# Mutating a nanobody against a Clostridium perfringens AraC family regulator

The target is an AraC family transcriptional regulator from Clostridium perfringens.

Target sequence: MVREIINYLKENYKEEISIDHICNHVAFSKYYTCRTFKKVTGQTILDYINHIRCINARNLILYNGYTISESAYKSGFNNLSYFSKTYKKYMGLLPSEEKNT

Starting nanobody, numbered sequentially: QVQLQESGGGLVQAGGSLRVSCAASGRTFGIIAMAWFRQAPGKEREFLAAMILFVFEQYGDSVRGRFTISRDYAKNSVDLQLDGLRPEDTAVYYCAAKRGPVFRLRPSEFDYWGQGTQVTVSS

Predicted starting complex, target first:
Amino acid sequence: MVREIINYLKENYKEEISIDHICNHVAFSKYYTCRTFKKVTGQTILDYINHIRCINARNLILYNGYTISESAYKSGFNNLSYFSKTYKKYMGLLPSEEKNT
Amino acid sequence: QVQLQESGGGLVQAGGSLRVSCAASGRTFGIIAMAWFRQAPGKEREFLAAMILFVFEQYGDSVRGRFTISRDYAKNSVDLQLDGLRPEDTAVYYCAAKRGPVFRLRPSEFDYWGQGTQVTVSS
Repeated sequence: MVREIINYLKENYKEEISIDHICNHVAFSKYYTCRTFKKVTGQTILDYINHIRCINARNLILYNGYTISESAYKSGFNNLSYFSKTYKKYMGLLPSEEKNT
Repeated sequence: QVQLQESGGGLVQAGGSLRVSCAASGRTFGIIAMAWFRQAPGKEREFLAAMILFVFEQYGDSVRGRFTISRDYAKNSVDLQLDGLRPEDTAVYYCAAKRGPVFRLRPSEFDYWGQGTQVTVSS
């Protein structure tokens, strides 16, 4: 189950994802899916999605020449304030604080 | 808590290949990054490759195109395929793991380390 959820997220994180869609994909109840995923990974499904999105956005900012806005939207975020807060949570700094290397 | 065990090191001729494997055991929940580093005598540990969230692969510049990180689900391990080996690749190869958020993949950020496996490349 958990491996299937991660594979689903890998293929779909750039698009809107709902917990209901994930539960339907793996054919388990919402409660069992969410509890088991957090037990195994240490993160909620939402946290895991946001972490994946932030890593993709960082790669776009640092290595692919995209703006902060472009990188957020290409990674599946639809709100720049939320992106900035979430990015700091997982990357340790704001997107605007990333340095060119 | 988490034990990392490297295997697959050894002696190989220049131009040859090896596969090193890292098995994690114990309380492995919440590990989101596993990485390979190497250290030659008198040098700092060098980042080689990481698998992050089991989704992303990242490589150090010196090994890009020659080394490949992968997950072996049958062995429940994270492997590093070492191709095109050169004498300067001689080092102890270390597996490392990180619980929690991923930042810069520096040695100081990793919580768990294996004891290392020696890779020696002869001319």

Nothing here is measured: every structure and outcome is a prediction.

## F29Y+V102N

Problem: Is F29Y+V102N predicted to bind more weakly than the starting nanobody, our initial working design?

Solution: Yes, much more weakly. Originally, Phe29 in CDR1 rests on target Val40, while Val102 in CDR3 grazes target His51, Tyr90 and Met91. Both become more polar, but the mutant has no reliable pose to explain the loss. The working design changes only when a mutant beats it.

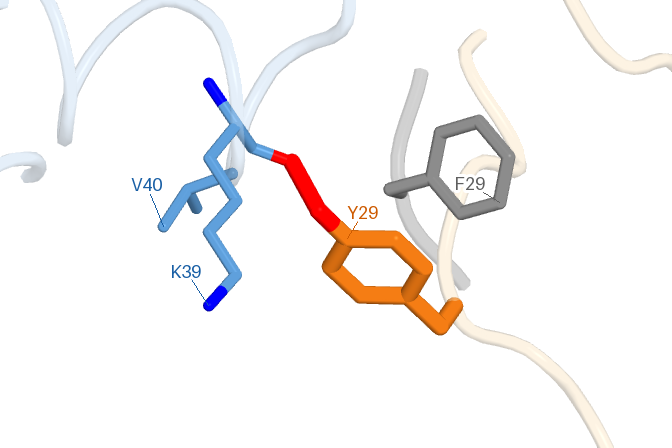
F29Y near target Lys39 and Val40, with the old side chain gray, the new one orange and target residues blue. These views use one predicted model apiece and draw its polar contacts as dashes; the description keeps to bonds found in a majority of the models.

## F29Y+F103G

Problem: What does F29Y+F103G do to predicted affinity?

Solution: It leaves it about unchanged, so the working design stays. The pose shifts, taking Tyr29 to target Gly42. Removing CDR3's Phe103 ring sacrifices packing on target Tyr90, Met91 and Gly92, but the loop gains backbone hydrogen bonds to Tyr90 and Met91. CDR2 loses some packing, and these changes plausibly cancel.

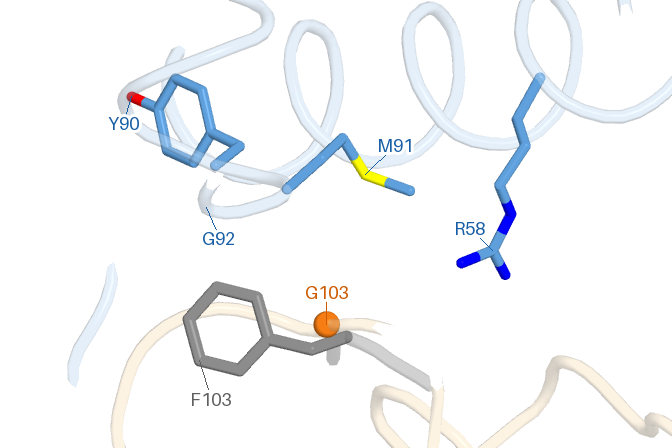
F103G beside target Arg58, Tyr90, Met91 and Gly92.

## F29Y+L53R

Problem: How does F29Y+L53R look for binding?

Solution: Very poor; predicted binding deteriorates sharply, with no dependable pose. Besides adding a hydroxyl at 29, this replaces CDR2's Leu53, which nestles against target Tyr48, His51, Ile52 and Ile55. That largely hydrophobic patch probably suits a charged arginine badly.

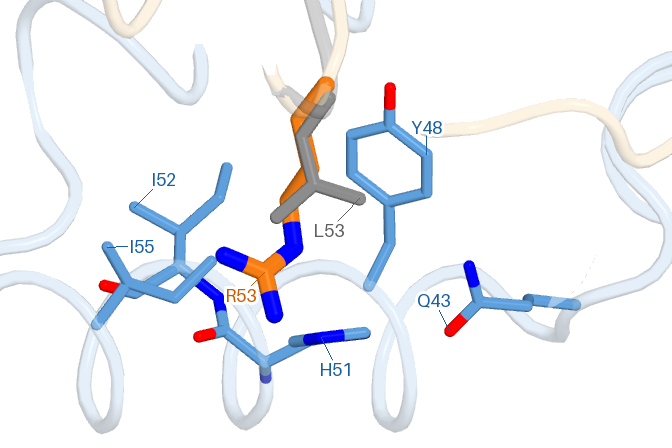
L53R, laid onto the earlier pose, near target Tyr48, His51, Ile52 and Ile55.

## V55M+R104Y

Problem: Does V55M+R104Y make a weaker binder?

Solution: Yes, far weaker in the prediction. CDR2's Val55 sits against target Lys10 and Ile52, and CDR3's Arg104 pairs with target Glu98, though close to the like-charged Arg58. Methionine is longer and tyrosine cannot form that salt bridge, but without a credible pose the cause stays open.

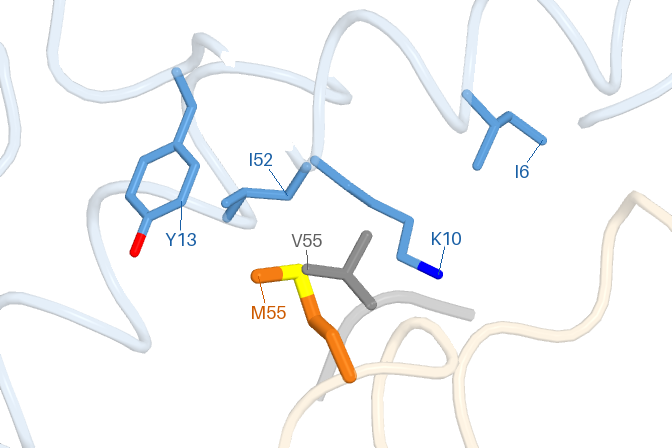
V55M near target Lys10 and Ile52.

## F29Y+F56Y+V102I

Problem: What happens to affinity with F29Y+F56Y+V102I?

Solution: It is predicted to plunge, and the pose is uncertain. CDR2's Phe56 normally covers target Ile52, Ile55 and Asn56, where an added hydroxyl may be awkward to bury. The changes at 29 and 102 could also contribute.

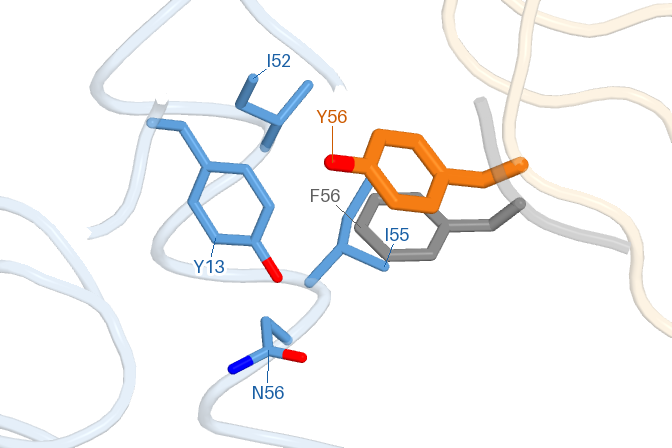
F56Y beside target Ile52, Ile55 and Asn56.

## L53I+F54A

Problem: How does binding fare with L53I+F54A?

Solution: Poorly; modelled binding declines. Ile53 keeps leucine's contacts, including the backbone hydrogen bond to target Tyr48. Next door in CDR2, alanine hardly reaches target Ile6, which Phe54 covered, so the missing ring is the likelier cause.

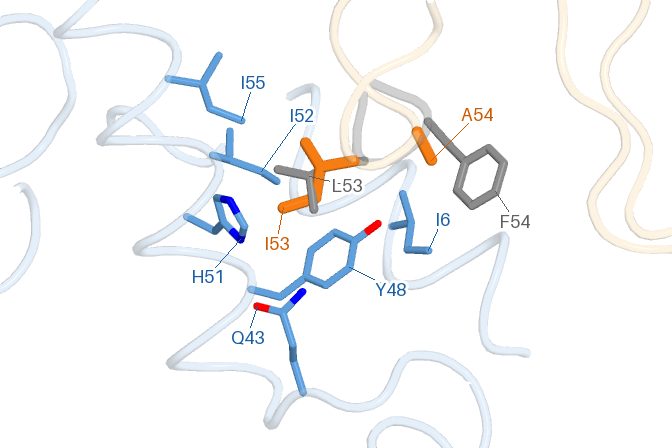
L53I+F54A near target Ile6, Tyr48, His51 and Ile52.

## F54W+V102N+F103G

Problem: Is F54W+V102N+F103G a weaker binder?

Solution: No, it is predicted to be stronger, and becomes the working design. Trp54 keeps a ring on target Ile6. Asn102, unlike the loosely touching valine, packs on target Met91 and forms a backbone hydrogen bond with Tyr90. Gly103 gives up phenylalanine's contacts, perhaps letting the loop resettle, while binder Ile32 reaches target His51. No single mutation can claim the gain.

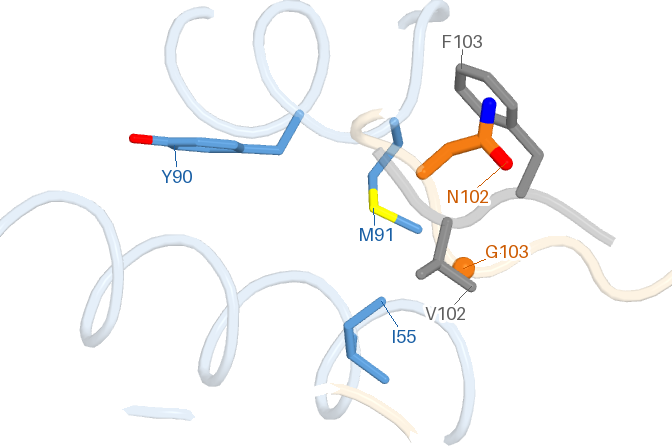
F103G and V102N near target Ile55, Tyr90 and Met91, with the old binder laid onto the new pose.

## W54M+P101L

Problem: What does W54M+P101L do to affinity?

Solution: It lowers the predicted affinity. Met54 only brushes target Ile6, where tryptophan packed. In CDR3, Leu101 lies against target Tyr90 but lacks proline's backbone hydrogen bond to His51. Flexible side chains may hold these spots less well than rigid rings.

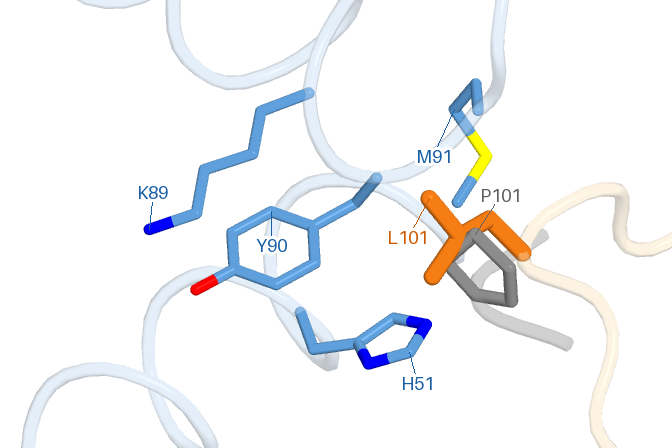
P101L near target His51 and Tyr90.

## G30H+F56Y

Problem: How does G30H+F56Y look for binding?

Solution: Very poor, with far weaker predicted binding and no trustworthy pose. CDR1's Gly30 had a backbone hydrogen bond with target Thr41, and Phe56 lay against target Tyr13, Ile52, Ile55 and Asn56. Tyr56 is again a suspect, though histidine could also disturb CDR1.

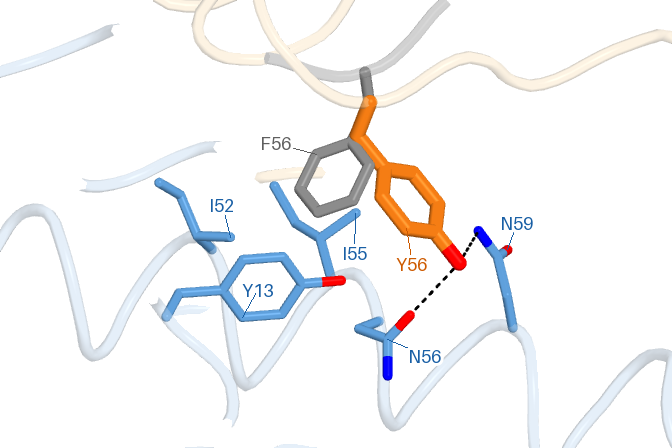
F56Y among target Tyr13, Ile52, Ile55 and Asn56.

## N102Y+R104Q

Problem: Does N102Y+R104Q weaken binding?

Solution: Yes, the model has it weaker. Tyr102 keeps the backbone bond to target Tyr90 and adds packing on His51, Ile55 and Arg58. However, the shorter, neutral Gln104 loses arginine's hydrogen bond to the target Met91 backbone, and binder Ile32 leaves His51. The extra packing apparently cannot compensate.

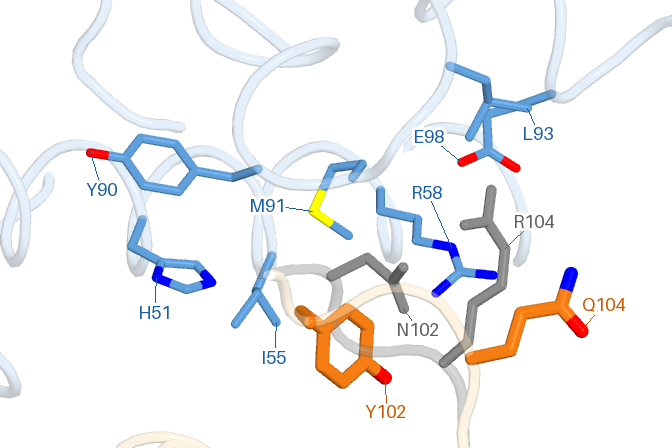
N102Y+R104Q near target His51, Arg58, Tyr90 and Met91.

## F29Y+G100S

Problem: What does F29Y+G100S do to affinity?

Solution: It raises predicted affinity greatly, giving a new working design. Tyr29 trades target Val40 for Lys39 and Gly42, a more polar spot that may welcome its hydroxyl. CDR3's Ser100, like the glycine before it, has no lasting target contact, but might stiffen the loop. Earlier F29Y mutants bring no gain, so context seems to matter.

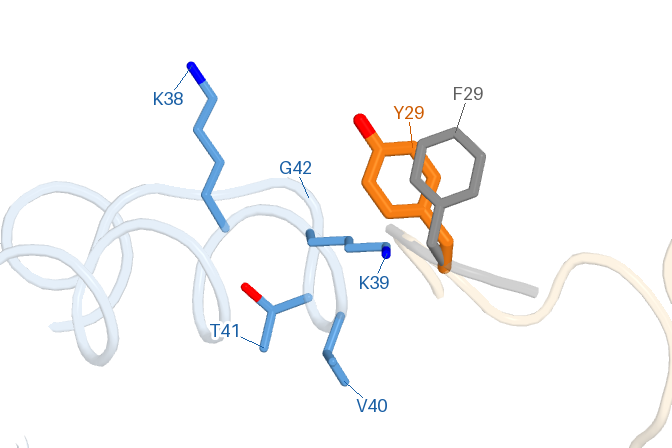
F29Y beside target Lys39, Val40 and Gly42.

## I32L+F56V

Problem: How does binding look with I32L+F56V?

Solution: Very poor; computed binding falls steeply. In CDR1, Leu32 loses isoleucine's contact with target His51. Little Val56 retains only target Ile55 from the four residues phenylalanine covered, and binder Trp54 and Pro101 lose their holds. A new salt bridge from binder Glu57 to target Lys10 seemingly cannot replace so much packing.

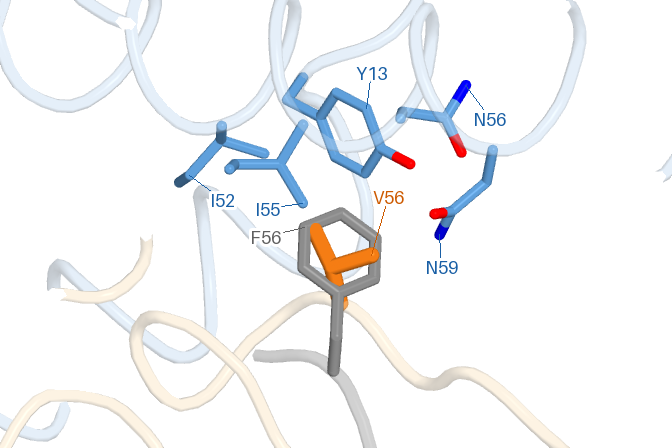
F56V near target Tyr13, Ile52, Ile55 and Asn56.

## Y29T+N102W

Problem: Is Y29T+N102W a weaker binder?

Solution: Yes, much weaker by prediction. Thr29 merely skims target Lys39 through Gly42, where tyrosine packed. Trp102 keeps asparagine's contact with target Met91 and adds Gly92. The lost ring at 29 is a plausible cause, though tryptophan's bulk may also hurt.

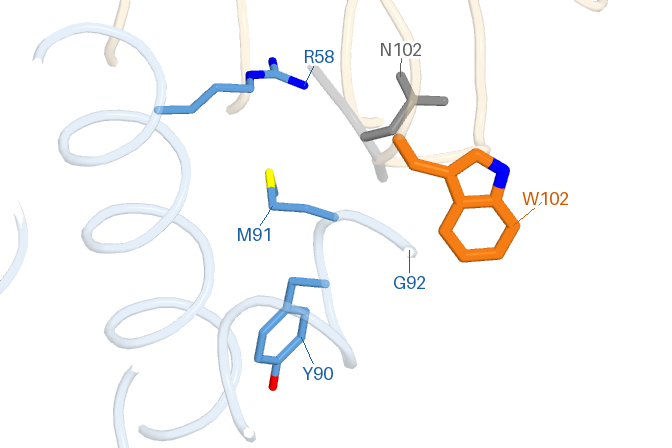
N102W beside target Met91 and Gly92.

## L53F+V55K+P101Y

Problem: What becomes of affinity with L53F+V55K+P101Y?

Solution: Predicted affinity drops heavily, and no convincing pose emerges. Phe53 could crowd leucine's site by target Tyr48, Lys55 brings positive charge toward target Lys10, and Tyr101 removes the proline that bonds to target His51. Any of these might be responsible.

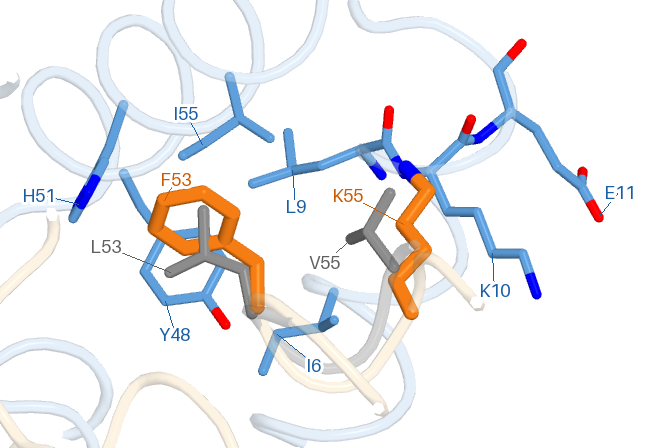
L53F and V55K, laid onto the earlier pose, near target Lys10, Tyr48 and His51.

## G30S+L53I+P101G

Problem: How does G30S+L53I+P101G look for binding?

Solution: Very poor, with a large predicted loss. Ser30 drops the backbone bond to target Thr41, while Ile53 preserves leucine's contacts. Gly101 lets go of target His51 and Tyr90, suggesting a slackened CDR3. Binder Tyr29 gains packing on target Val2, Ile6 and Val40, but Trp54 loses Ile6.

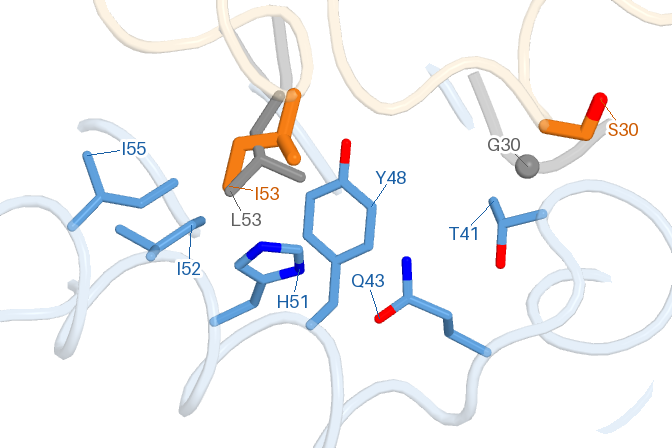
L53I and G30S near target Thr41, Tyr48, His51 and Ile52.

## L53S+V55I+F56A

Problem: Does L53S+V55I+F56A weaken binding?

Solution: Yes, drastically in the model, which finds no reliable pose. Ile55 is a modest enlargement of the binder's valine, but Ser53 and Ala56 strip away two large hydrophobic side chains. That probably leaves the surface around target Ile52 poorly covered.

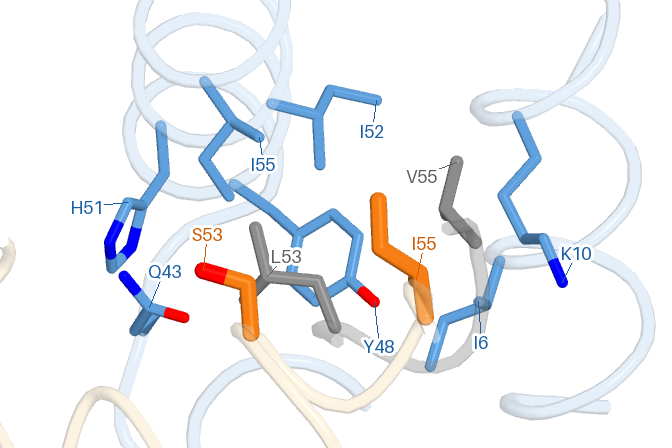
L53S and V55I near target Lys10, Tyr48 and Ile52.

## P101H+R104K

Problem: What does P101H+R104K do to affinity?

Solution: It lowers predicted affinity sharply. His101 packs on target His51 and Tyr90 but loses proline's backbone bond. Lys104 keeps the charge without arginine's hydrogen bond to target Met91, and binder Asn102 slips off that residue too. Charge alone seems insufficient here.

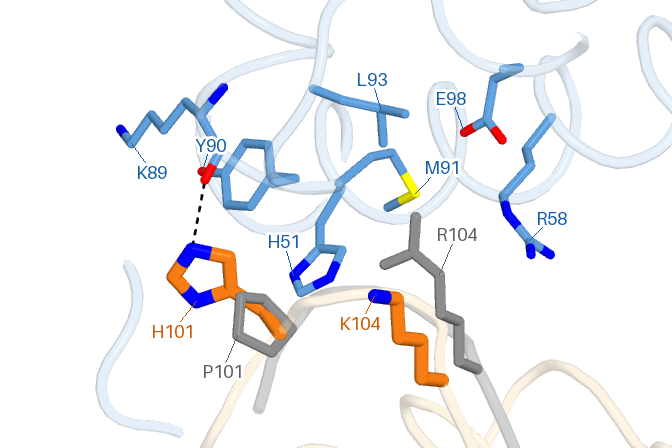
P101H+R104K near target His51, Tyr90 and Met91.

## G30E+I31S

Problem: How does G30E+I31S look for binding?

Solution: Promising: predicted binding improves, and this becomes the working design. Glu30 packs on target Thr41 in place of glycine's backbone bond, while position 31 stays free of steady target contact. Binder Tyr29 settles onto target Val2, Ile6 and Val40, and binder Arg104 no longer sits near target Arg58. Better packing and less repulsion may both help, although Tyr29 makes the same gains in the much poorer G30S+L53I+P101G.

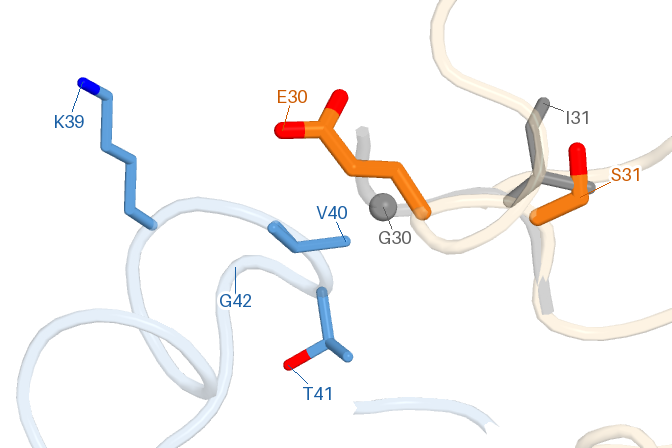
G30E+I31S near target Val40 and Thr41.

## R27K+N102K

Problem: Is R27K+N102K a weaker binder?

Solution: Yes, the prediction is far weaker. Neither side chain at CDR1 position 27 holds the target. Lys102 loses asparagine's contacts with target Tyr90 and Met91, and binder Pro101 and Arg104 lose their hydrogen bonds. Repulsion from nearby target Lys89 may unsettle the loop.

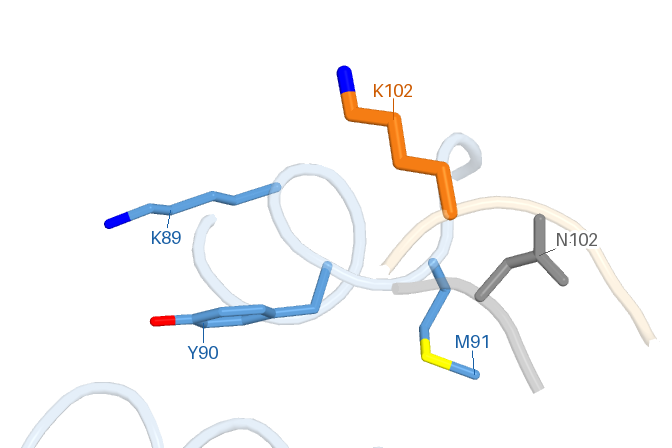
N102K near target Lys89, Tyr90 and Met91.

## The best design

The best design carries F29Y+G30E+I31S+F54W+G100S+V102N+F103G. It has a confidently modelled interface and is predicted to bind far better than the start.

Final sequence: QVQLQESGGGLVQAGGSLRVSCAASGRTYESIAMAWFRQAPGKEREFLAAMILWVFEQYGDSVRGRFTISRDYAKNSVDLQLDGLRPEDTAVYYCAAKRSPNGRLRPSEFDYWGQGTQVTVSS

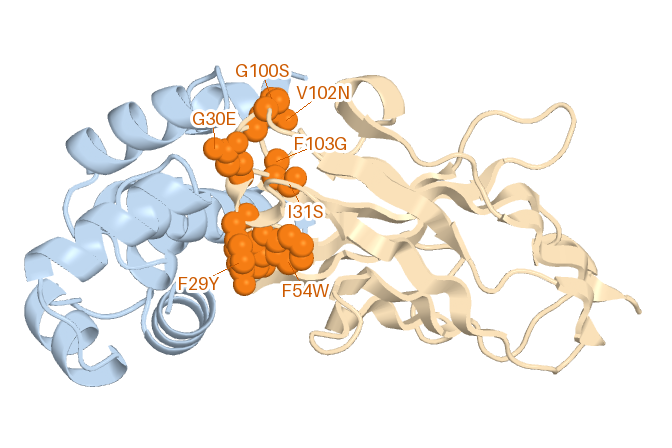
The final complex, with the target pale blue, the binder pale orange and side chains that differ from the start as orange spheres.

## What this target wants

The predictions favor a hydrophobic CDR2 against the target's helices: Leu53 on Tyr48, His51 and Ile52, a large ring at 54 on Ile6, compact Val55 by Lys10, and Phe56 across Tyr13, Ile52, Ile55 and Asn56. In CDR1, they favor Tyr29 on target Val2, Ile6 and Val40, Glu30 on Thr41, and Ile32 on His51.

CDR3 relies largely on hydrogen bonds involving backbone atoms: Pro101 to target His51, Asn102 to Tyr90, Gly103 to Arg58, and Arg104 to Met91. The favored loop also has serine at 100.

The predictions argue against shrinking binder positions 29, 54 or 56, adding a hydroxyl at 56, putting positive charge at 53, 55 or 102, enlarging Asn102, and replacing Pro101 or Arg104. Since every mutant combines mutations, these preferences remain inferences.